A nanobody against a DUF2019 domain-containing protein from Heyndrickxia

The chemical problem at this site was that greasy and acidic side chains lay side by side. A largely helical surface offered leucine and isoleucine among glutamates and asparagines, so a binder had to cover hydrocarbon while accommodating charges and polar groups.

Our target was a DUF2019 domain-containing protein from Heyndrickxia: MDIQKYINEYIDSCILHGCATEEGNDKLINKSYKKIITNYNNLKRLDDIGLKALVKLLDHSNLSVQLWSASHLLSFNENLSKNKLEKLLLETGIVSLNAEITLEEWGNNQLRF

Our starting binder was this nanobody: QVQLQESGGGLVQAGGSLRLSCAASGNSRLLRIMGWYRQAPGKEREFVAAILSSGRTAYADSVKGRFTISRDNAKNTVYLQMNSLKPEDTAVYYCASIMFIYWGQGTQVTVSS

Computed backbone of the complex, before any changes:
């Protein structure tokens, strides 16, 4: 079991997903999404160790990494996650729209991964 | 199931303006983030602008201050007002449903120097 491998693949897949979204590249969006979910589930299975790793990613320099980690942490640390998502609303790119959608779906109990 | 139909493309001189329209129909949940991508000859498709059903917008850096996206939720129509056009804006412009990547057929915008 290699938590650092899961963290690295999560980060790389979030970055790729953000880039693919900027290009409208359907295949890469779907492929990177699946890798994000796979590595999130691997980290989640590690309980506190995996969740603490995700919390550190809230401060990653890449906005897609921040968005995905905040979204995944909503059910585990709602206040911390909402605070990060609300900061992302201040950004000027697609990430701000996704942050608003994420907060709306969480508030409506409709957020799914 | 979403259908997207663009209109409003054409030939315009540098410094001029065009307004693109996108009529959308289908599942309203799939139409929450609508926007525009563009693809110039020999280049990858790139994000231009997006608008959430709430009215929140996002823009690519290359078009900020020159392009304005808006939507009429009652008509399910999204508009892209393009001002101060440059030859570099020459591209096929695609209307998109961004959450689930549905595309229109594209409309050609050509900006002559």
């Amino acid at each position: 079991m290699d938590i650092q491998k899961y963290i690295n693949e999560y980060i790389d897949s979030c970055i790729l997903h953000g880039c693919a979204t900027e290009e409208g590249n359907d295949k890469l969006i779907n492929k990177s999404y699946k890798k994000i979910i796979t590595n999130y589930n691997n980290l989640k299975r590690l309980d506190d160790i995996g969740l603490k790793a995700l919390v550190k990613l809230l401060d990653h320099s890449n906005l897609s990494v921040q968005l995905w980690s905040a979204s995944h942490l909503l059910s585990f640390n709602e206040n911390l996650s909402k605070n990060k998502l609300e900061k992302l609303l201040l950004e000027t790119g697609i990430v701000s729209l996704n942050a608003e959608i994420t907060l709306e779906e969480w508030g409506n109990n409709q957020l799914r991964f | 199931q979403v259908q997207l139909q663009e209109s409003g493309g054409g030939l315009v001189q540098a410094g001029g303006s065009l307004r693109l329209s996108c009529a959308a129909s289908g599942n309203s949940r799939l139409l929450r983030i609508m926007g525009w991508y563009r693809q110039a000859p020999g280049k990858e498709r790139e994000f231009v602008a997006a608008i959430l059903s709430s009215g929140r917008t996002a823009y690519a850096d290359s078009v900020k201050g020159r392009f304005t996206i808006s939507r009429d939720n009652a008509k399910n129509t999204v508009y892209l007002q393009m001002n101060s056009l440059k030859p570099e804006d020459t591209a096929v412009y695609y209307c998109a449903s961004i959450m689930f990547i549905y595309w229109g057929q594209g409309t050609q915008v050509t900006v002559s120097s």

Every structure and binding verdict here came from computation, not experiment. Numbering runs sequentially along each chain rather than by an antibody scheme. Each mutant carried one swap in the binder and was compared with the template, meaning the best design up to that point.

1. We began with Leu52 to Thr, in CDR2, where leucine rested against the target's Leu97, Glu100 and Ile101. With this swap, the modelled complex seemed more tightly bound. Threonine kept all three contacts and added a hydrogen bond to Glu100, while the binder's Ile33 picked up the target's Asn98. A methyl and a hydroxyl probably suited this half-greasy, half-acidic spot better than hydrocarbon alone. This mutant became the template.

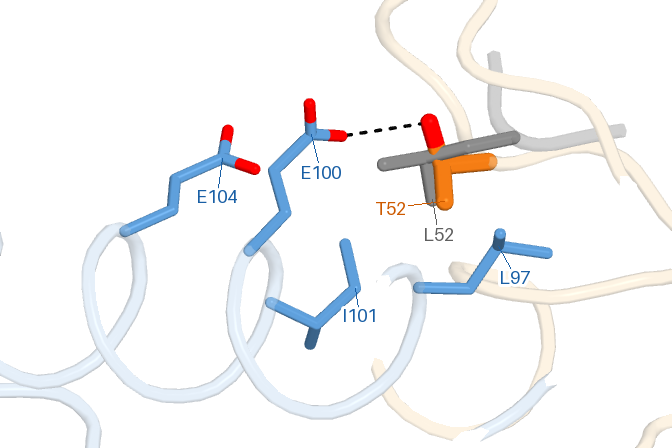
Binder Leu52 to Thr beside target Leu97, Glu100, Ile101 and Glu104, with the old side chain gray, the new one orange and target residues blue. Each close-up shows one of several predicted models, with close polar atoms joined by dashes; the text goes by what most predictions agree on, which may be fewer bonds.

2. Next came Ala50 to Val, also in CDR2, where alanine only grazed the target's Leu97. Predicted binding deteriorated sharply. No reliable bound arrangement emerged, so there were no new contacts to read. Perhaps the branched side chain did not fit, but that was only an inference. Alanine stayed.

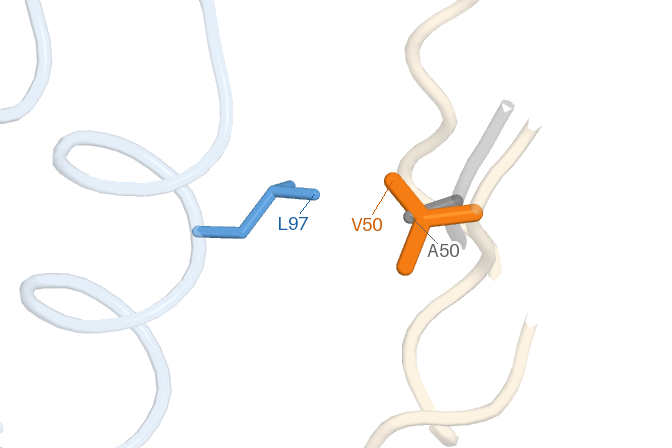
Binder Ala50 to Val near target Leu97.

3. In CDR3, the binder's Ile101 lay against the target's Asp26 and Ile29, and the swap was Ile101 to Asn. Introducing it was predicted to raise binding. Asparagine kept both contacts and hydrogen-bonded to the target's Asn30 and the backbone of Asp26. Nearby, the binder's Arg45 gained a hydrogen bond to the target's Gly24 backbone, while its Trp103 lost one to Asp26. The amide likely satisfied polar groups that isoleucine could only cover, and it joined Thr52 in the template.

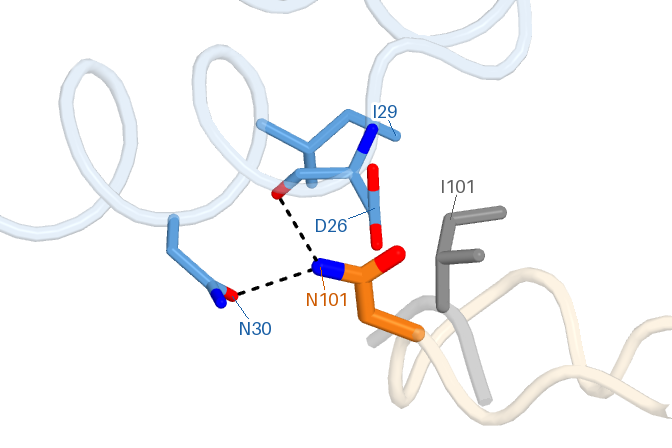
Binder Ile101 to Asn beside target Asp26, Ile29 and Asn30.

4. Then came Arg32 to Asp, in CDR1. Arginine touched the target's Ile101, formed a salt bridge with Glu105 and hydrogen-bonded to Gln110. The calculation suggested poorer binding. Aspartate still touched Ile101 but placed a negative charge near Glu105, and the binder's Arg45 lost a salt bridge to the target's Asp26. Repulsion between carboxylates was a plausible cause. Arginine stayed.

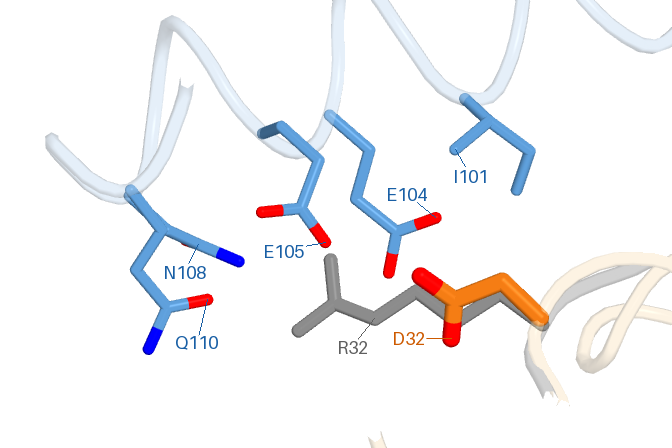
Binder Arg32 to Asp among target Ile101, Glu104, Glu105, Asn108 and Gln110.

5. Back in CDR3, the swap was Met99 to Arg, where methionine's only partner was the target's Ile101. By the prediction, this probably improved binding. Arginine kept that contact, hydrogen-bonded to Thr102 and to both the side chain and backbone of Asn98, and formed a salt bridge with Glu105. Its hydrocarbon stem apparently did methionine's job while its charged tip engaged the polar surroundings. The template now carried Thr52, Arg99 and Asn101.

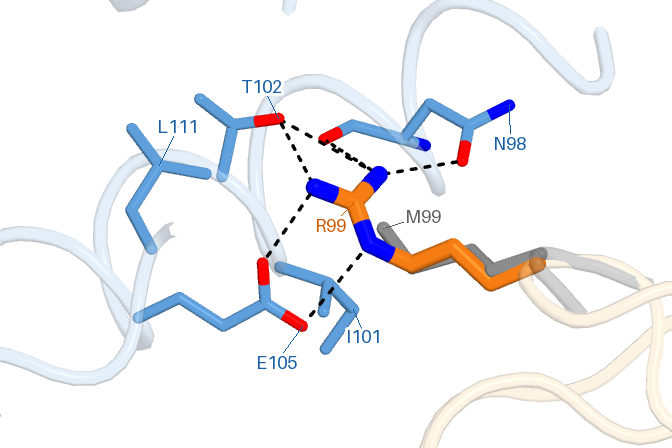
Binder Met99 to Arg among target Asn98, Ile101, Thr102, Glu105 and Leu111.

6. Ile33 to Ser changed a CDR1 residue that sat against the target's Leu97, Asn98 and Ile101. My guess from the models was that it weakened binding. Serine scarcely reached Leu97 and Ile101. The binder's Arg32 also lost contact with the target's Ile101, and its Arg99 traded a hydrogen bond to Asn98 for contacts with Thr102 and Glu105. A small polar residue probably left the greasy patch poorly covered. Isoleucine stayed.

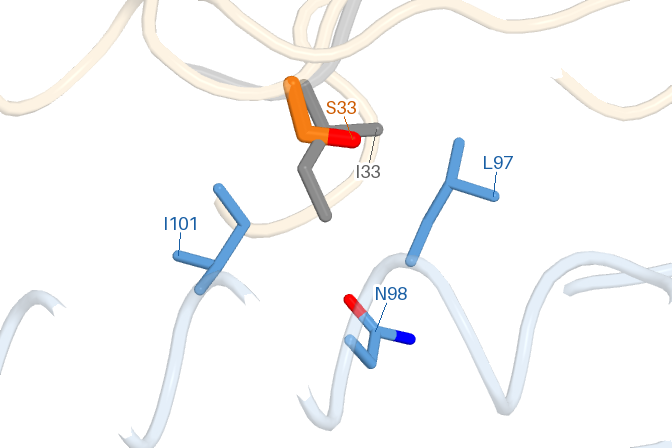
Binder Ile33 to Ser beside target Leu97, Asn98 and Ile101.

7. Ser54 to Asn, in CDR2, replaced a hydroxyl that hydrogen-bonded to the target's Glu100. With this swap, the modelled complex seemed just as tightly bound. Asparagine lay against Glu100 and hydrogen-bonded to both it and Glu104. The extra bond brought no clear benefit, perhaps because it merely replaced one to water. Serine stayed.

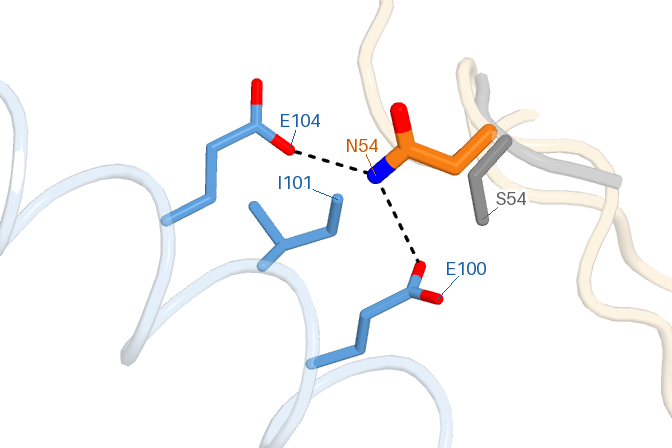
Binder Ser54 to Asn near target Glu100, Ile101 and Glu104.

8. Arg99 to Ala shortened the side chain that engaged the target's Asn98, Ile101, Thr102 and Glu105. Computed binding deteriorated. Alanine only brushed Asn98. The hydrogen bonds, salt bridge and nonpolar contact disappeared together, so their combined loss was the likely cause, though we could not separate their shares. Arginine stayed.

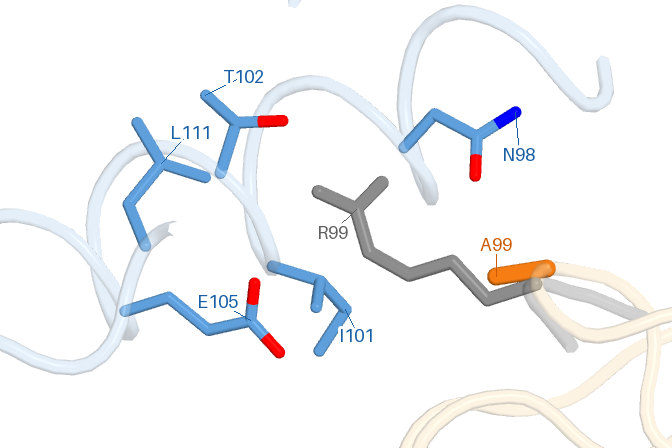
Binder Arg99 to Ala among target Asn98, Ile101, Thr102, Glu105 and Leu111.

9. Ala58 to Leu enlarged a CDR2 residue touching the target's Gly93 and Leu97. Introducing it was expected to leave binding intact. Leucine kept both contacts and reached Ile94. The binder's Arg56 gained hydrogen bonds to the target's Ser96 but lost packing against Glu100, and its Phe47 lost a backbone hydrogen bond to the target's Glu22. Gains and losses may have cancelled. Alanine stayed.

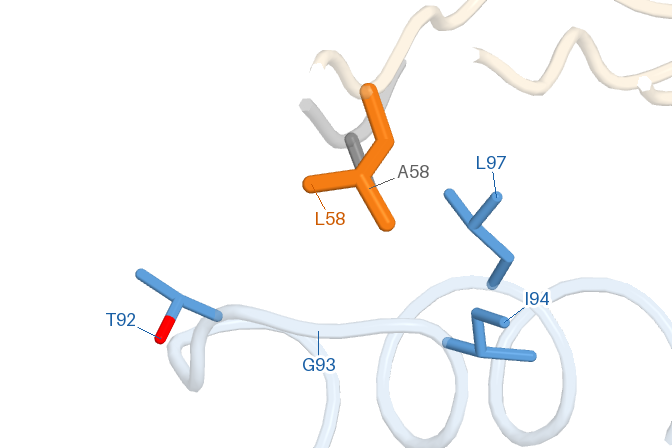
Binder Ala58 to Leu beside target Thr92, Gly93, Ile94 and Leu97.

10. In CDR1 we had Arg29 to Tyr, where arginine leaned on the target's Gln110. The calculation suggested unchanged binding. Tyrosine made no lasting contact with the target, which implied that the original contact contributed little. The template was unaltered.

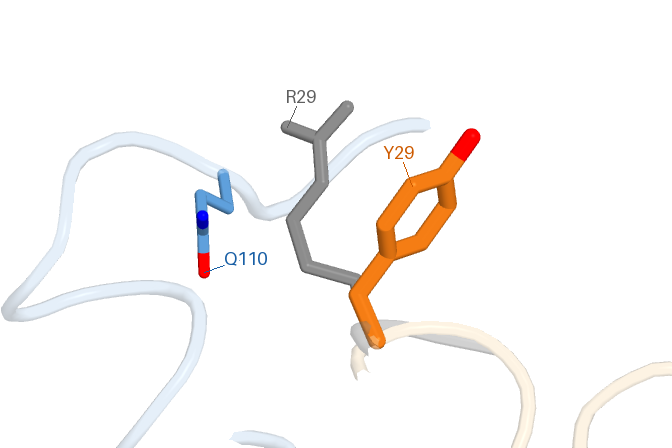
Binder Arg29 to Tyr near target Gln110.

11. Arg56 to Phe changed a CDR2 residue that lay along the target's Leu89, Leu97 and Glu100, with a hydrogen bond to the Leu89 backbone and a salt bridge to Glu100. By the prediction, this probably impaired binding. Phenylalanine touched only Glu100. The binder's Thr52 lost packing against that glutamate, and its Arg32 lost a salt bridge to the target's Glu104. A rigid, uncharged ring apparently could not match arginine's reach and polar bonding. Arginine stayed.

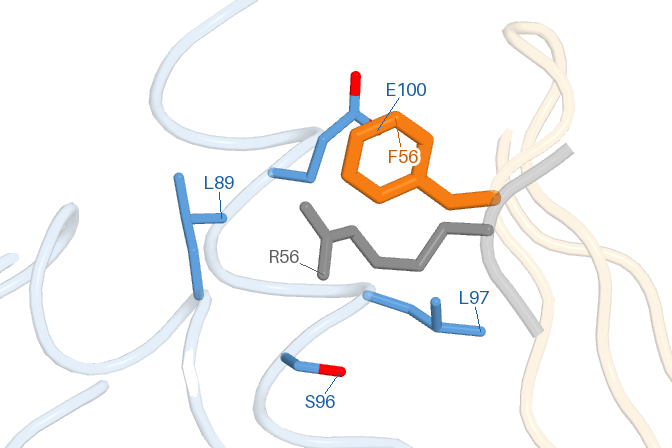
Binder Arg56 to Phe among target Leu89, Ser96, Leu97 and Glu100.

12. Arg29 to Ser returned us to the residue resting on the target's Gln110. My guess from the models was that it left binding unchanged. Serine, like tyrosine, found no consistent partner, so size seemed to matter little here. We kept the template.

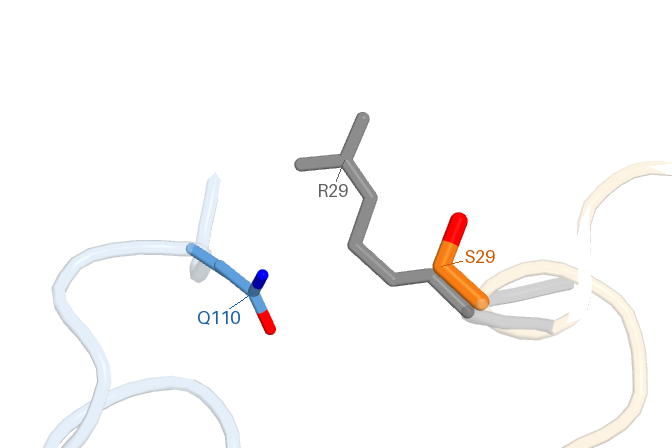
Binder Arg29 to Ser near target Gln110.

13. Ala58 to Met revisited the position against the target's Gly93 and Leu97. With this swap, the modelled complex seemed about as tightly bound. Methionine reached Ile94, as leucine had, with the same shifts at the binder's Arg56 and Phe47, while its Thr52 lost contact with the target's Ile101. There was apparently room for bulk but no net reward. Alanine stayed.

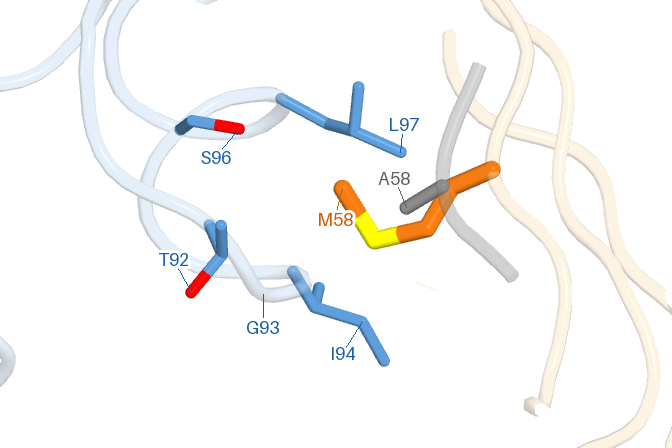
Binder Ala58 to Met beside target Thr92, Gly93, Ile94, Ser96 and Leu97.

14. Then came Arg32 to Asn. In the current template, arginine touched the target's Ile101 and Glu104, formed a salt bridge with the latter and hydrogen-bonded to Gln110. Predicted binding remained comparable. Asparagine kept the Ile101 contact and hydrogen-bonded to Glu105. Since aspartate is similar in size, its earlier penalty probably reflected negative charge more than a missing arginine. The template stood.

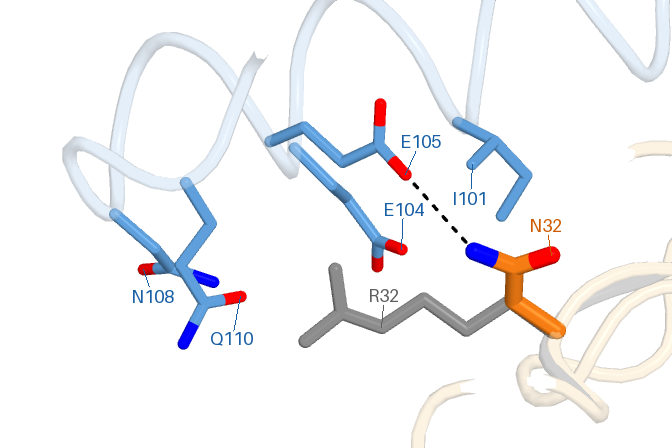
Binder Arg32 to Asn among target Ile101, Glu104, Glu105, Asn108 and Gln110.

15. Ile33 to Leu rearranged the side chain against the target's Leu97, Asn98 and Ile101. Introducing it was predicted to leave binding intact. Leucine kept the first two contacts, while the binder's Ser53 and Arg56 gained hydrogen bonds to the target's Glu104 and Ser96, respectively. Taken with serine, this suggested that nonpolar bulk mattered more than exact branching. Isoleucine stayed.

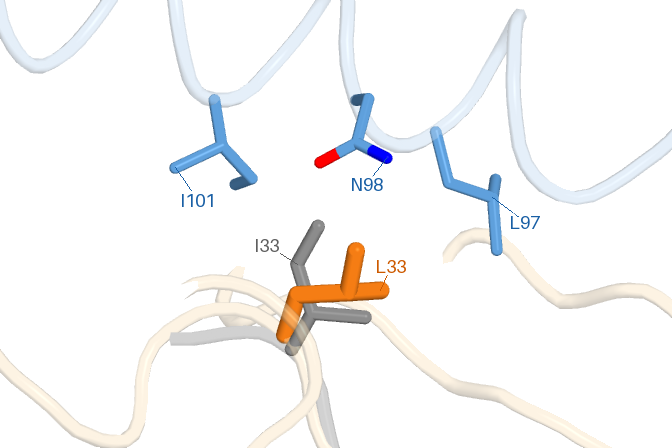
Binder Ile33 to Leu beside target Leu97, Asn98 and Ile101.

16. Arg29 to Gln put a neutral amide where arginine met the target's Gln110. The calculation suggested binding much as before. Glutamine only just reached Gln110, again consistent with a dispensable contact at the rim. Arginine remained.

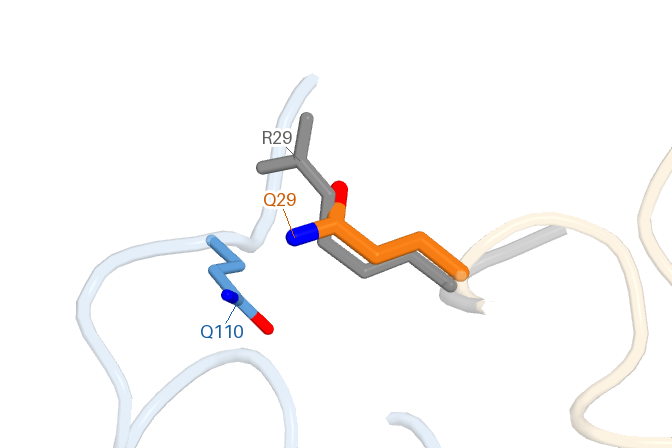
Binder Arg29 to Gln near target Gln110.

17. Arg99 to Gly removed the side chain spanning the target's Asn98, Ile101, Thr102 and Glu105. By the prediction, this probably impaired binding severely. Glycine held no stable contact. The binder's Asn101 lost the target's Ile29, and its Arg45 lost the salt bridge to Asp26, although its Trp103 gained a hydrogen bond there. Beyond the losses seen with alanine, added flexibility may have unsettled CDR3. Arginine stayed.

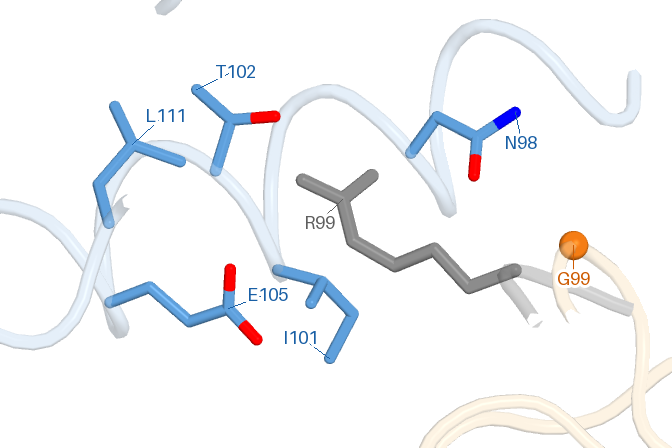
Binder Arg99 to Gly among target Asn98, Ile101, Thr102, Glu105 and Leu111.

The best design overall combined Leu52 to Thr, Ile101 to Asn and Met99 to Arg. It was predicted to bind far better than the start, with a confidently modelled interface.

Its sequence was: QVQLQESGGGLVQAGGSLRLSCAASGNSRLLRIMGWYRQAPGKEREFVAAITSSGRTAYADSVKGRFTISRDNAKNTVYLQMNSLKPEDTAVYYCASIRFNYWGQGTQVTVSS

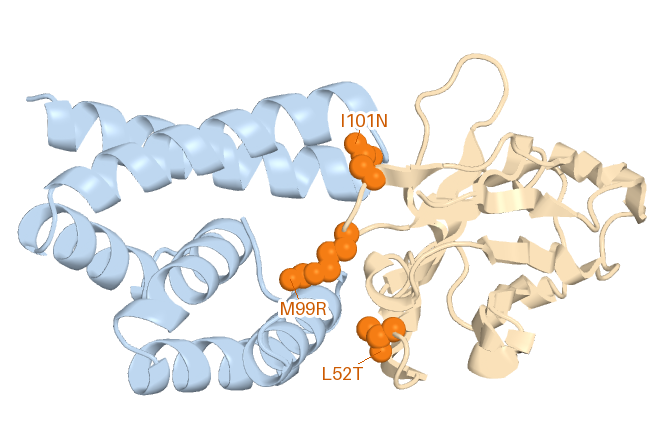
The whole final complex, with the target pale blue, the binder pale orange and side chains that differ from the start as orange spheres.

So what did this target want? The predictions favored side chains that kept nonpolar contact while pairing with neighboring polar groups. On the binder, that meant arginine at 99 reaching the target's Asn98, Thr102 and Glu105, arginine at 56 and threonine at 52 engaging its Glu100, and asparagine at 101 meeting its Asp26 and Asn30. Binder position 33 needed aliphatic bulk, isoleucine or leucine, over the target's Leu97. The framework's Tyr37, Arg45, Phe47 and Trp103 contacted the target's stretch from Thr21 to Asp26, but were never varied.

The predictions left latitude elsewhere in the binder: arginine or asparagine at 32, serine or asparagine at 54, alanine, leucine or methionine at 58, and every residue tried at 29. They argued against a negative charge at 32, serine at 33, phenylalanine at 56 and alanine at 99, and most strongly against valine at 50 and glycine at 99.